Shaping a nanobody against an AraC-type sugar-binding domain

A leucine on one of the target's strands stood out at this site, with the starting nanobody touching both its side chain and its backbone. The target was an AraC-type arabinose-binding/dimerisation domain-containing protein from Bacteroidota. Nothing was tested at the bench: all structures and effects on binding were computed.

Target sequence: MNDEMKYIKAVRLYNTPDGGCDFEIGKIPTVTPMDVTTFWVQNHVDKYEKAAHPAPRRQYVVTLKGSLEFKVTNGKAFLIEPGIILIAEDTTGQGHTWELIKGETWERLYIPLAANAENHFIADY

Starting nanobody: QVQLVESGGGLVQAGGSLRLSCAASGFTEKIFSFAWYRQAPGKEREWVAAIYIDDDNTRYADSVKGRFTISRDNAKNTVYLQMNSLKPEDTAVYYCNVSLRVNDIELESYWGQGTQVTVSA

In silico complex, binder last:
Amino acid sequence: MNDEMKYIKAVRLYNTPDGGCDFEIGKIPTVTPMDVTTFWVQNHVDKYEKAAHPAPRRQYVVTLKGSLEFKVTNGKAFLIEPGIILIAEDTTGQGHTWELIKGETWERLYIPLAANAENHFIADY
Amino acid sequence: QVQLVESGGGLVQAGGSLRLSCAASGFTEKIFSFAWYRQAPGKEREWVAAIYIDDDNTRYADSVKGRFTISRDNAKNTVYLQMNSLKPEDTAVYYCNVSLRVNDIELESYWGQGTQVTVSA
């Protein structure tokens, strides 16, 4: 398989030492089994979030439909759309914000990771 | 260096109209979006409207929907905010924001210095 068939794009949110958050762009390998205990789907959004919040736990967020802009503590931002997996690991500190930039819904799966589980994320250079 | 220059603010009576403009320059990246924010005295800055360049999709805060219209001029890298049926509650410094596409996922945004809008009763 070429590289496009071996990997899925991902963005990882993480805490910085000073209590903020930042992100890395990278990928997750295909054909790699991952144990999960539960997941759930969600399609409701408030029209906008007014304050930053950390992730409630380590989790994958898999977007099925919607286009979103996520903002981190230092003012940088990134896009989430179908085909990009979000790995939310900024579980402390100030956290991040997000808003829906197209359409009226964000259809997504939340898939928790256990505290010690490997996230299989490979950062880009 | 990226520069945003807002204009068109001023004093207007309730029920009146104003049109804000914001010209963006000093960059080579493609524009992802323009947005307008506002900040009233003693309050946090709040989002007002946005326009996304690839499809001209527009979005508005509930408080301005139906009264304000965001638009742009492709040739001039300029965004506009047409404000109709103005209320005293619309009094604020209005800030232009441009988001530039760094790569296919990453964005960077920049702010103007703001323009004052005052709506008298």

Numbering runs sequentially along each chain, without an antibody scheme. Mutations always refer to the binder, and each design was built on and compared with the incumbent, the best design so far.

The first design carried S99Q, where CDR3's serine only grazed target Glu69. The mutation was predicted to leave affinity about as it was, and the incumbent stayed. Glutamine hydrogen-bonded to Glu69, but binder Asn57 lost its bond to the target backbone, perhaps cancelling the gain.

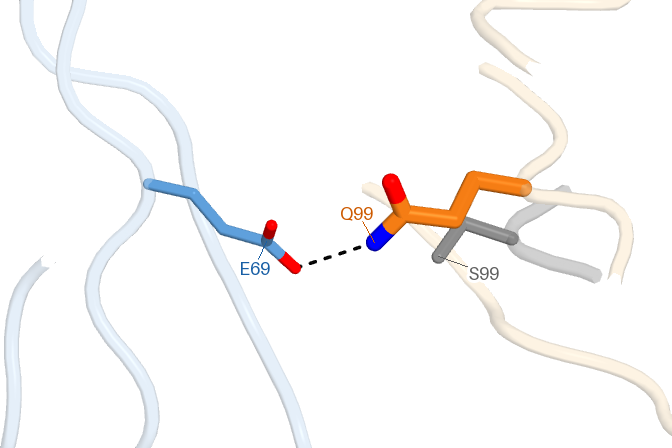
S99Q beside target Glu69, with the old side chain gray, the new one orange and target residues blue. These views use one predicted model apiece and draw its polar contacts as dashes; the text counts only contacts that most of the models share.

Next came Y52I, I105F and L107V. In CDR2, Tyr52 had rested on target Ile101. In CDR3, Ile105 had packed against target Ile25 and Ile84, and Leu107 against target Glu69, Ala77 and Leu79; their backbones bonded to Leu79 and Ala77, respectively. The set was predicted to be affinity-reducing and was dropped. No reliable pose emerged, so the cause could not be assigned.

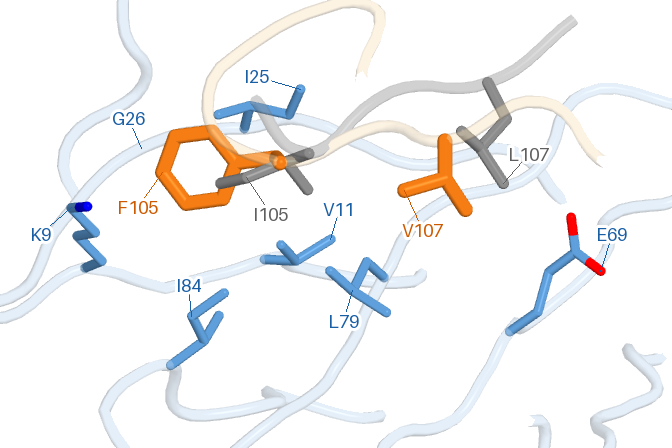
I105F and L107V among target Ile25, Glu69, Leu79 and Ile84.

R101L replaced a CDR3 arginine that just brushed target Leu79. With this mutation, expected affinity stayed put, as did the incumbent. Leucine made equally little contact, suggesting that hydrophobicity alone was not enough here.

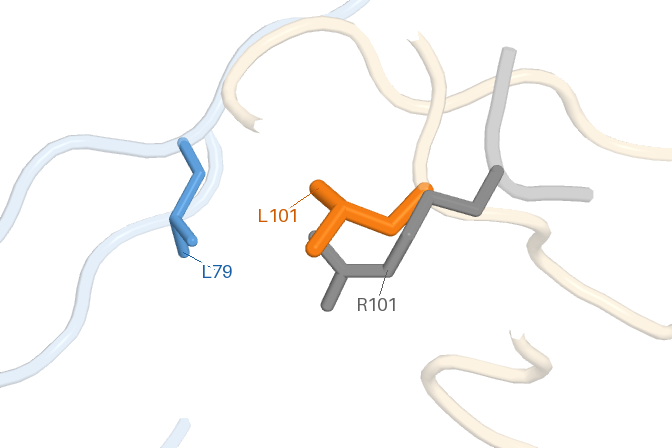
R101L next to target Leu79.

D104E and I105L changed the aspartate salt-bridged to target Lys9 and the isoleucine lying on target Ile25 and Ile84. The pair improved predicted affinity and became the incumbent. Both residues kept those contacts, and binder Ser109 gained a backbone hydrogen bond to target Gly75. A longer acid and a differently branched hydrophobe may have let CDR3 settle better along the strand, though neither was tested alone.

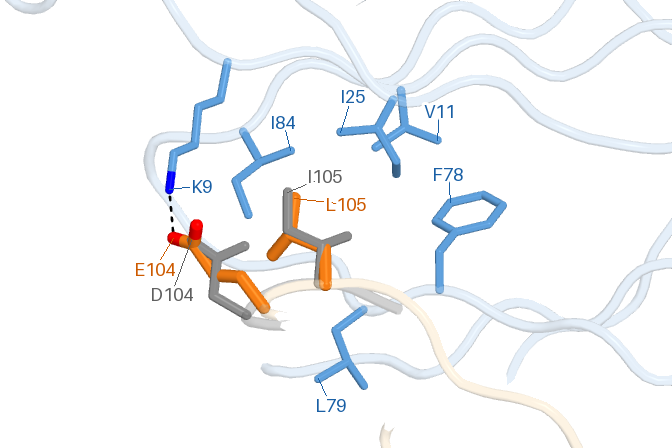
D104E and I105L with target Lys9, Ile25, Leu79 and Ile84.

S99T, L105G and L107I altered the serine near target Glu69 and the leucines covering target Ile25, Ile84, Ala77 and Leu79. The prediction marked this design as strongly affinity-reducing, and it was discarded. Its placement was uncertain. Removing the side chain at 105 plausibly left a hydrophobic patch uncovered, but the other mutations may have contributed.

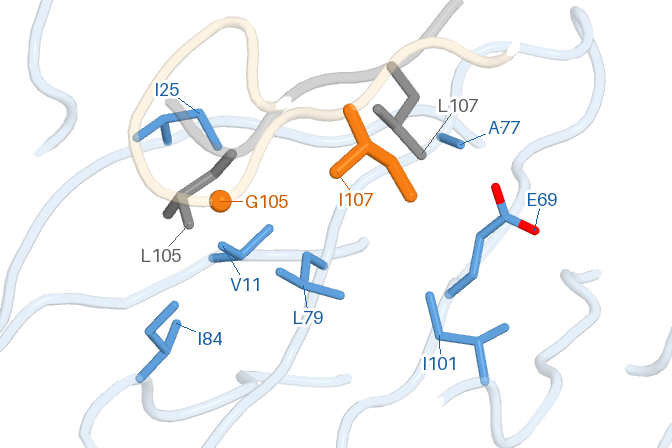
L105G and L107I near target Ile25, Ala77, Leu79 and Ile84.

S99G, E104M and L105F changed the same serine, the glutamate paired with target Lys9, and the leucine on target Ile25 and Ile84. Expected affinity fell sharply, leaving the incumbent in place. No dependable pose was found. Methionine cannot form a salt bridge, and phenylalanine may have been too bulky, but the effects could not be separated.

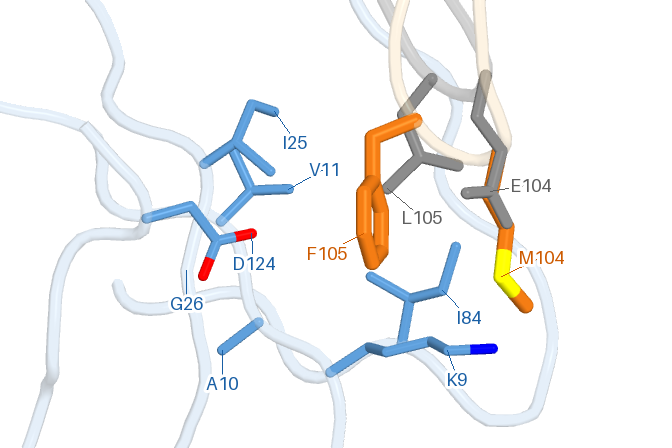
E104M and L105F near target Lys9, Val11, Ile25 and Ile84.

L107G alone changed the leucine lying across target Glu69, Ala77 and Leu79. It greatly weakened predicted affinity and was rejected. The model could no longer place the binder with confidence. Glycine offers no side chain to bury and loosens the backbone, so the leucine probably both supplied packing and steadied the strand pairing.

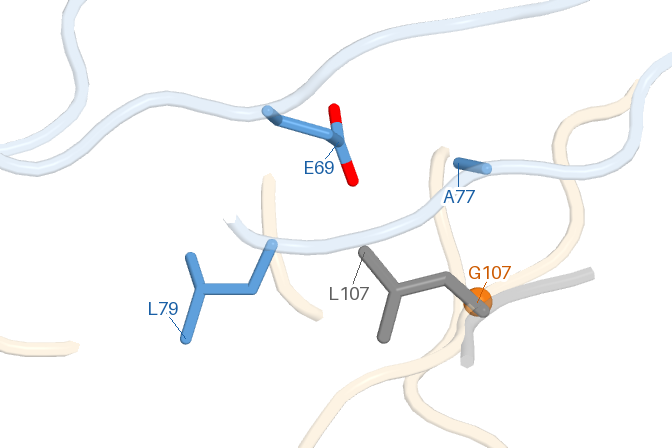
L107G facing target Glu69, Ala77 and Leu79.

S99R returned to the serine that skimmed target Glu69. It was predicted to be strongly affinity-enhancing and became the incumbent. Arginine formed salt bridges with target Glu69 and Glu99 and packed against target Ile101. The pose shifted: binder Tyr37 switched its hydrogen bond from target Lys71 to Glu99, and binder Tyr52 bonded to the backbone of target Ile101. A long, positive side chain apparently suited these acids in a way that neutral glutamine had not.

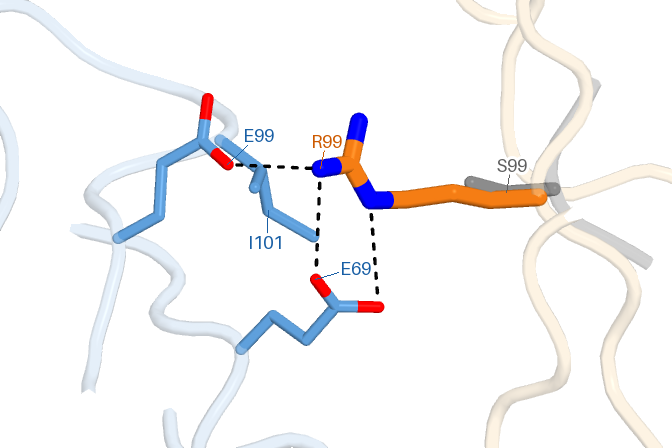
S99R with target Glu69, Glu99 and Ile101, the old binder overlaid on the new pose.

Y52G and R99D replaced the tyrosine on target Ile101 and Lys102 and the arginine bridging the target's glutamates. Affinity was expected to drop steeply, and the incumbent stood. In a shifted pose, glycine made no lasting contact, while aspartate paired with target Lys71 but sat close to Glu69. Charge repulsion and lost ring packing probably both mattered.

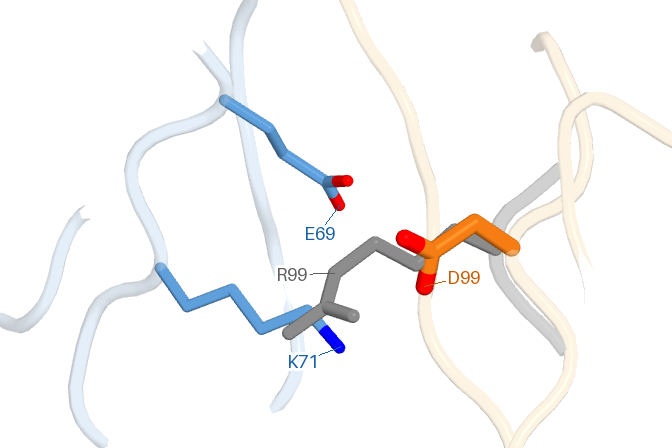
R99D with target Glu69 and Lys71, the old binder overlaid on the new pose.

D54Q, R101F and L107G changed a CDR2 aspartate then lacking a stable contact, the arginine skirting target Leu79, and the leucine on target Glu69 and Leu79. The design greatly weakened predicted affinity and was set aside. It had no trustworthy pose. Since L107G had been damaging by itself, little could be learned about its companions.

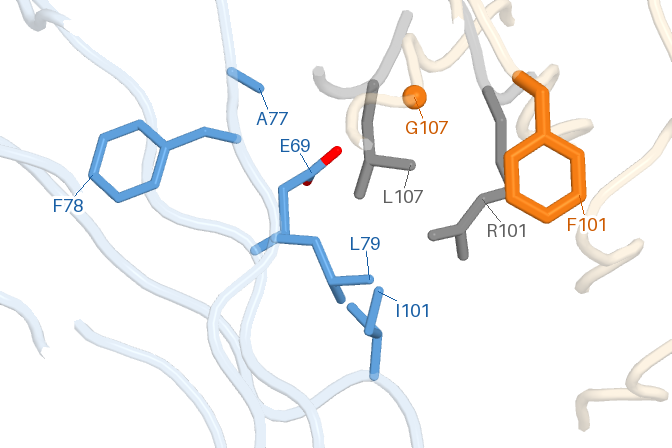
R101F and L107G near target Glu69, Ala77 and Leu79, the variant overlaid on the earlier pose.

D56G, R101Y and E108R involved that same arginine by target Leu79 and two acids with no persistent target contact. The set was predicted to be affinity-enhancing and became the incumbent. Tyrosine packed on Leu79, while the other new residues still held no contact. The ring may have covered surface that arginine and leucine had missed, though changes in loop flexibility or overall charge could also have helped.

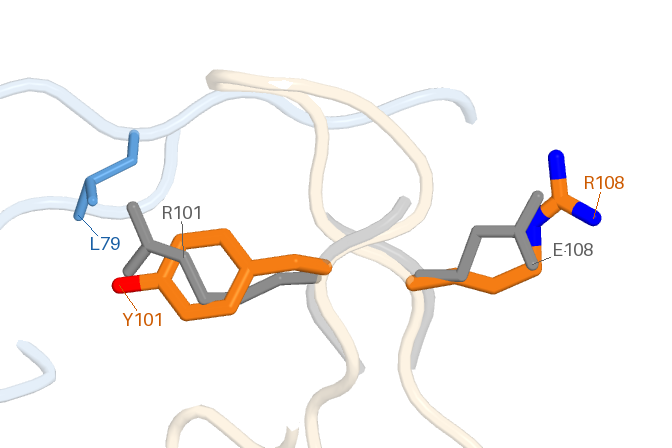
R101Y and E108R, shown with target Leu79.

Y101W, E106H and S109F changed the tyrosine on target Leu79, the glutamate against target Phe23, and a serine at the fringe of target Glu69. Expected affinity decreased greatly, so the incumbent remained. Tryptophan and histidine kept the same partners, and phenylalanine packed on target Lys71 and Ala77. These contacts did not explain the loss.

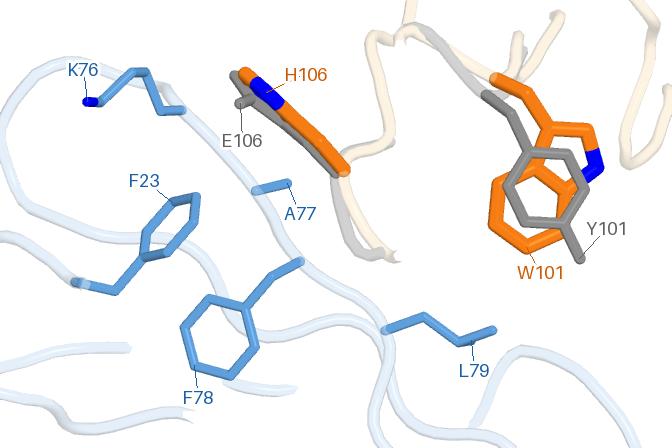
Y101W and E106H near target Phe23 and Leu79.

D55Y and R59V acted on CDR2, where Asp55 formed a salt bridge with target Lys102 and Arg59 hydrogen-bonded to the backbone of target Leu100 and Gly103. The pair severely weakened predicted affinity and was not kept. No convincing pose resulted. Tyrosine lacks the charge and valine the hydrogen-bond donors, so either could have loosened the hold on this segment.

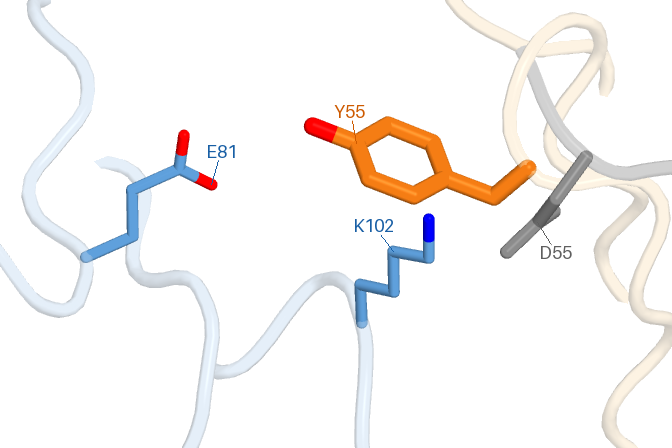
D55Y near target Glu81 and Lys102, the variant overlaid on the earlier pose.

R59Y, E104H and L107W replaced that backbone-binding arginine, the glutamate paired with target Lys9 but close to target Asp124, and the leucine on target Glu69 and Leu79. The design was computed to be strongly affinity-reducing and was dropped. Its pose was unresolved, and with several anchors changed together, no single mutation could be blamed.

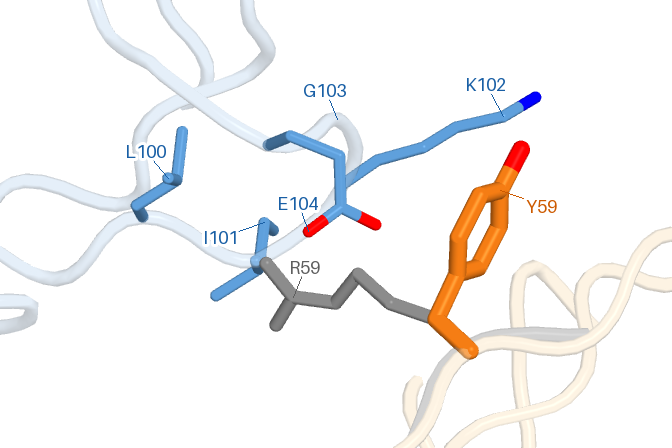
R59Y near target Leu100, Lys102 and Gly103, the variant overlaid on the earlier pose.

F32P changed the CDR1 phenylalanine nestled against target Leu79, Ile101 and Lys102. Expected affinity fell heavily, and the incumbent held. The binder could not be placed reliably. Proline removes the aromatic ring and constrains the backbone, and either effect may have been responsible.

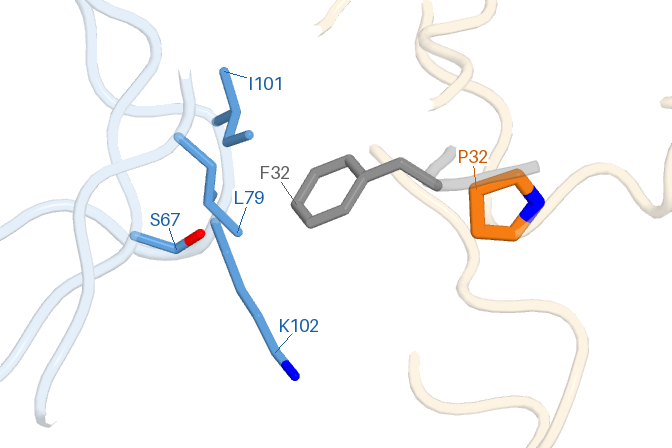
F32P facing target Ser67, Leu79, Ile101 and Lys102.

The best design overall carried D56G, S99R, R101Y, D104E, I105L and E108R. It had a confidently modelled interface and was predicted to bind far better than the start.

Final nanobody: QVQLVESGGGLVQAGGSLRLSCAASGFTEKIFSFAWYRQAPGKEREWVAAIYIDDGNTRYADSVKGRFTISRDNAKNTVYLQMNSLKPEDTAVYYCNVRLYVNELELRSYWGQGTQVTVSA

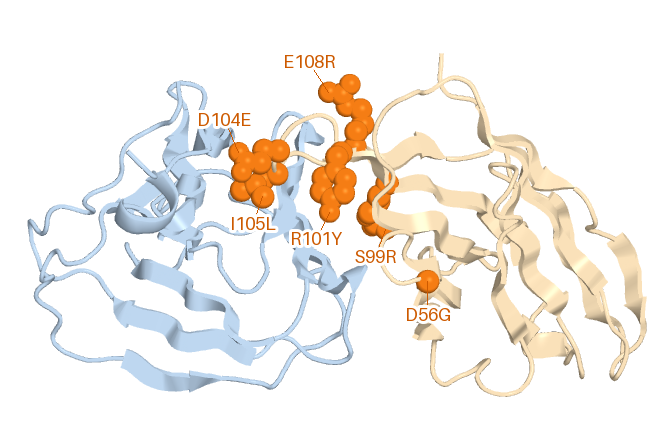
The final complex, with the target pale blue, the binder pale orange and side chains that differ from the start as orange spheres.

For this target, the predictions favored a CDR3 whose backbone paired with target Ala77 and Leu79, with leucine at binder 105 covering target Ile25 and Ile84 and leucine at binder 107 covering target Leu79. Binder Phe32 and Tyr52 supplied rings against target Ile101, and binder Tyr101 added packing on target Leu79. The clearest gain came from arginine at binder 99, facing target Glu69 and Glu99. The favored design also kept an acid at binder 104 for target Lys9, acids at binder 54 and 55 for target Lys102, and binder Arg59 for the nearby backbone.

The predictions most directly disfavored glycine at binder 107 and proline at binder 32. Combined mutations also cautioned against an acid at binder 99, extra bulk along CDR3, and removing the charged anchors.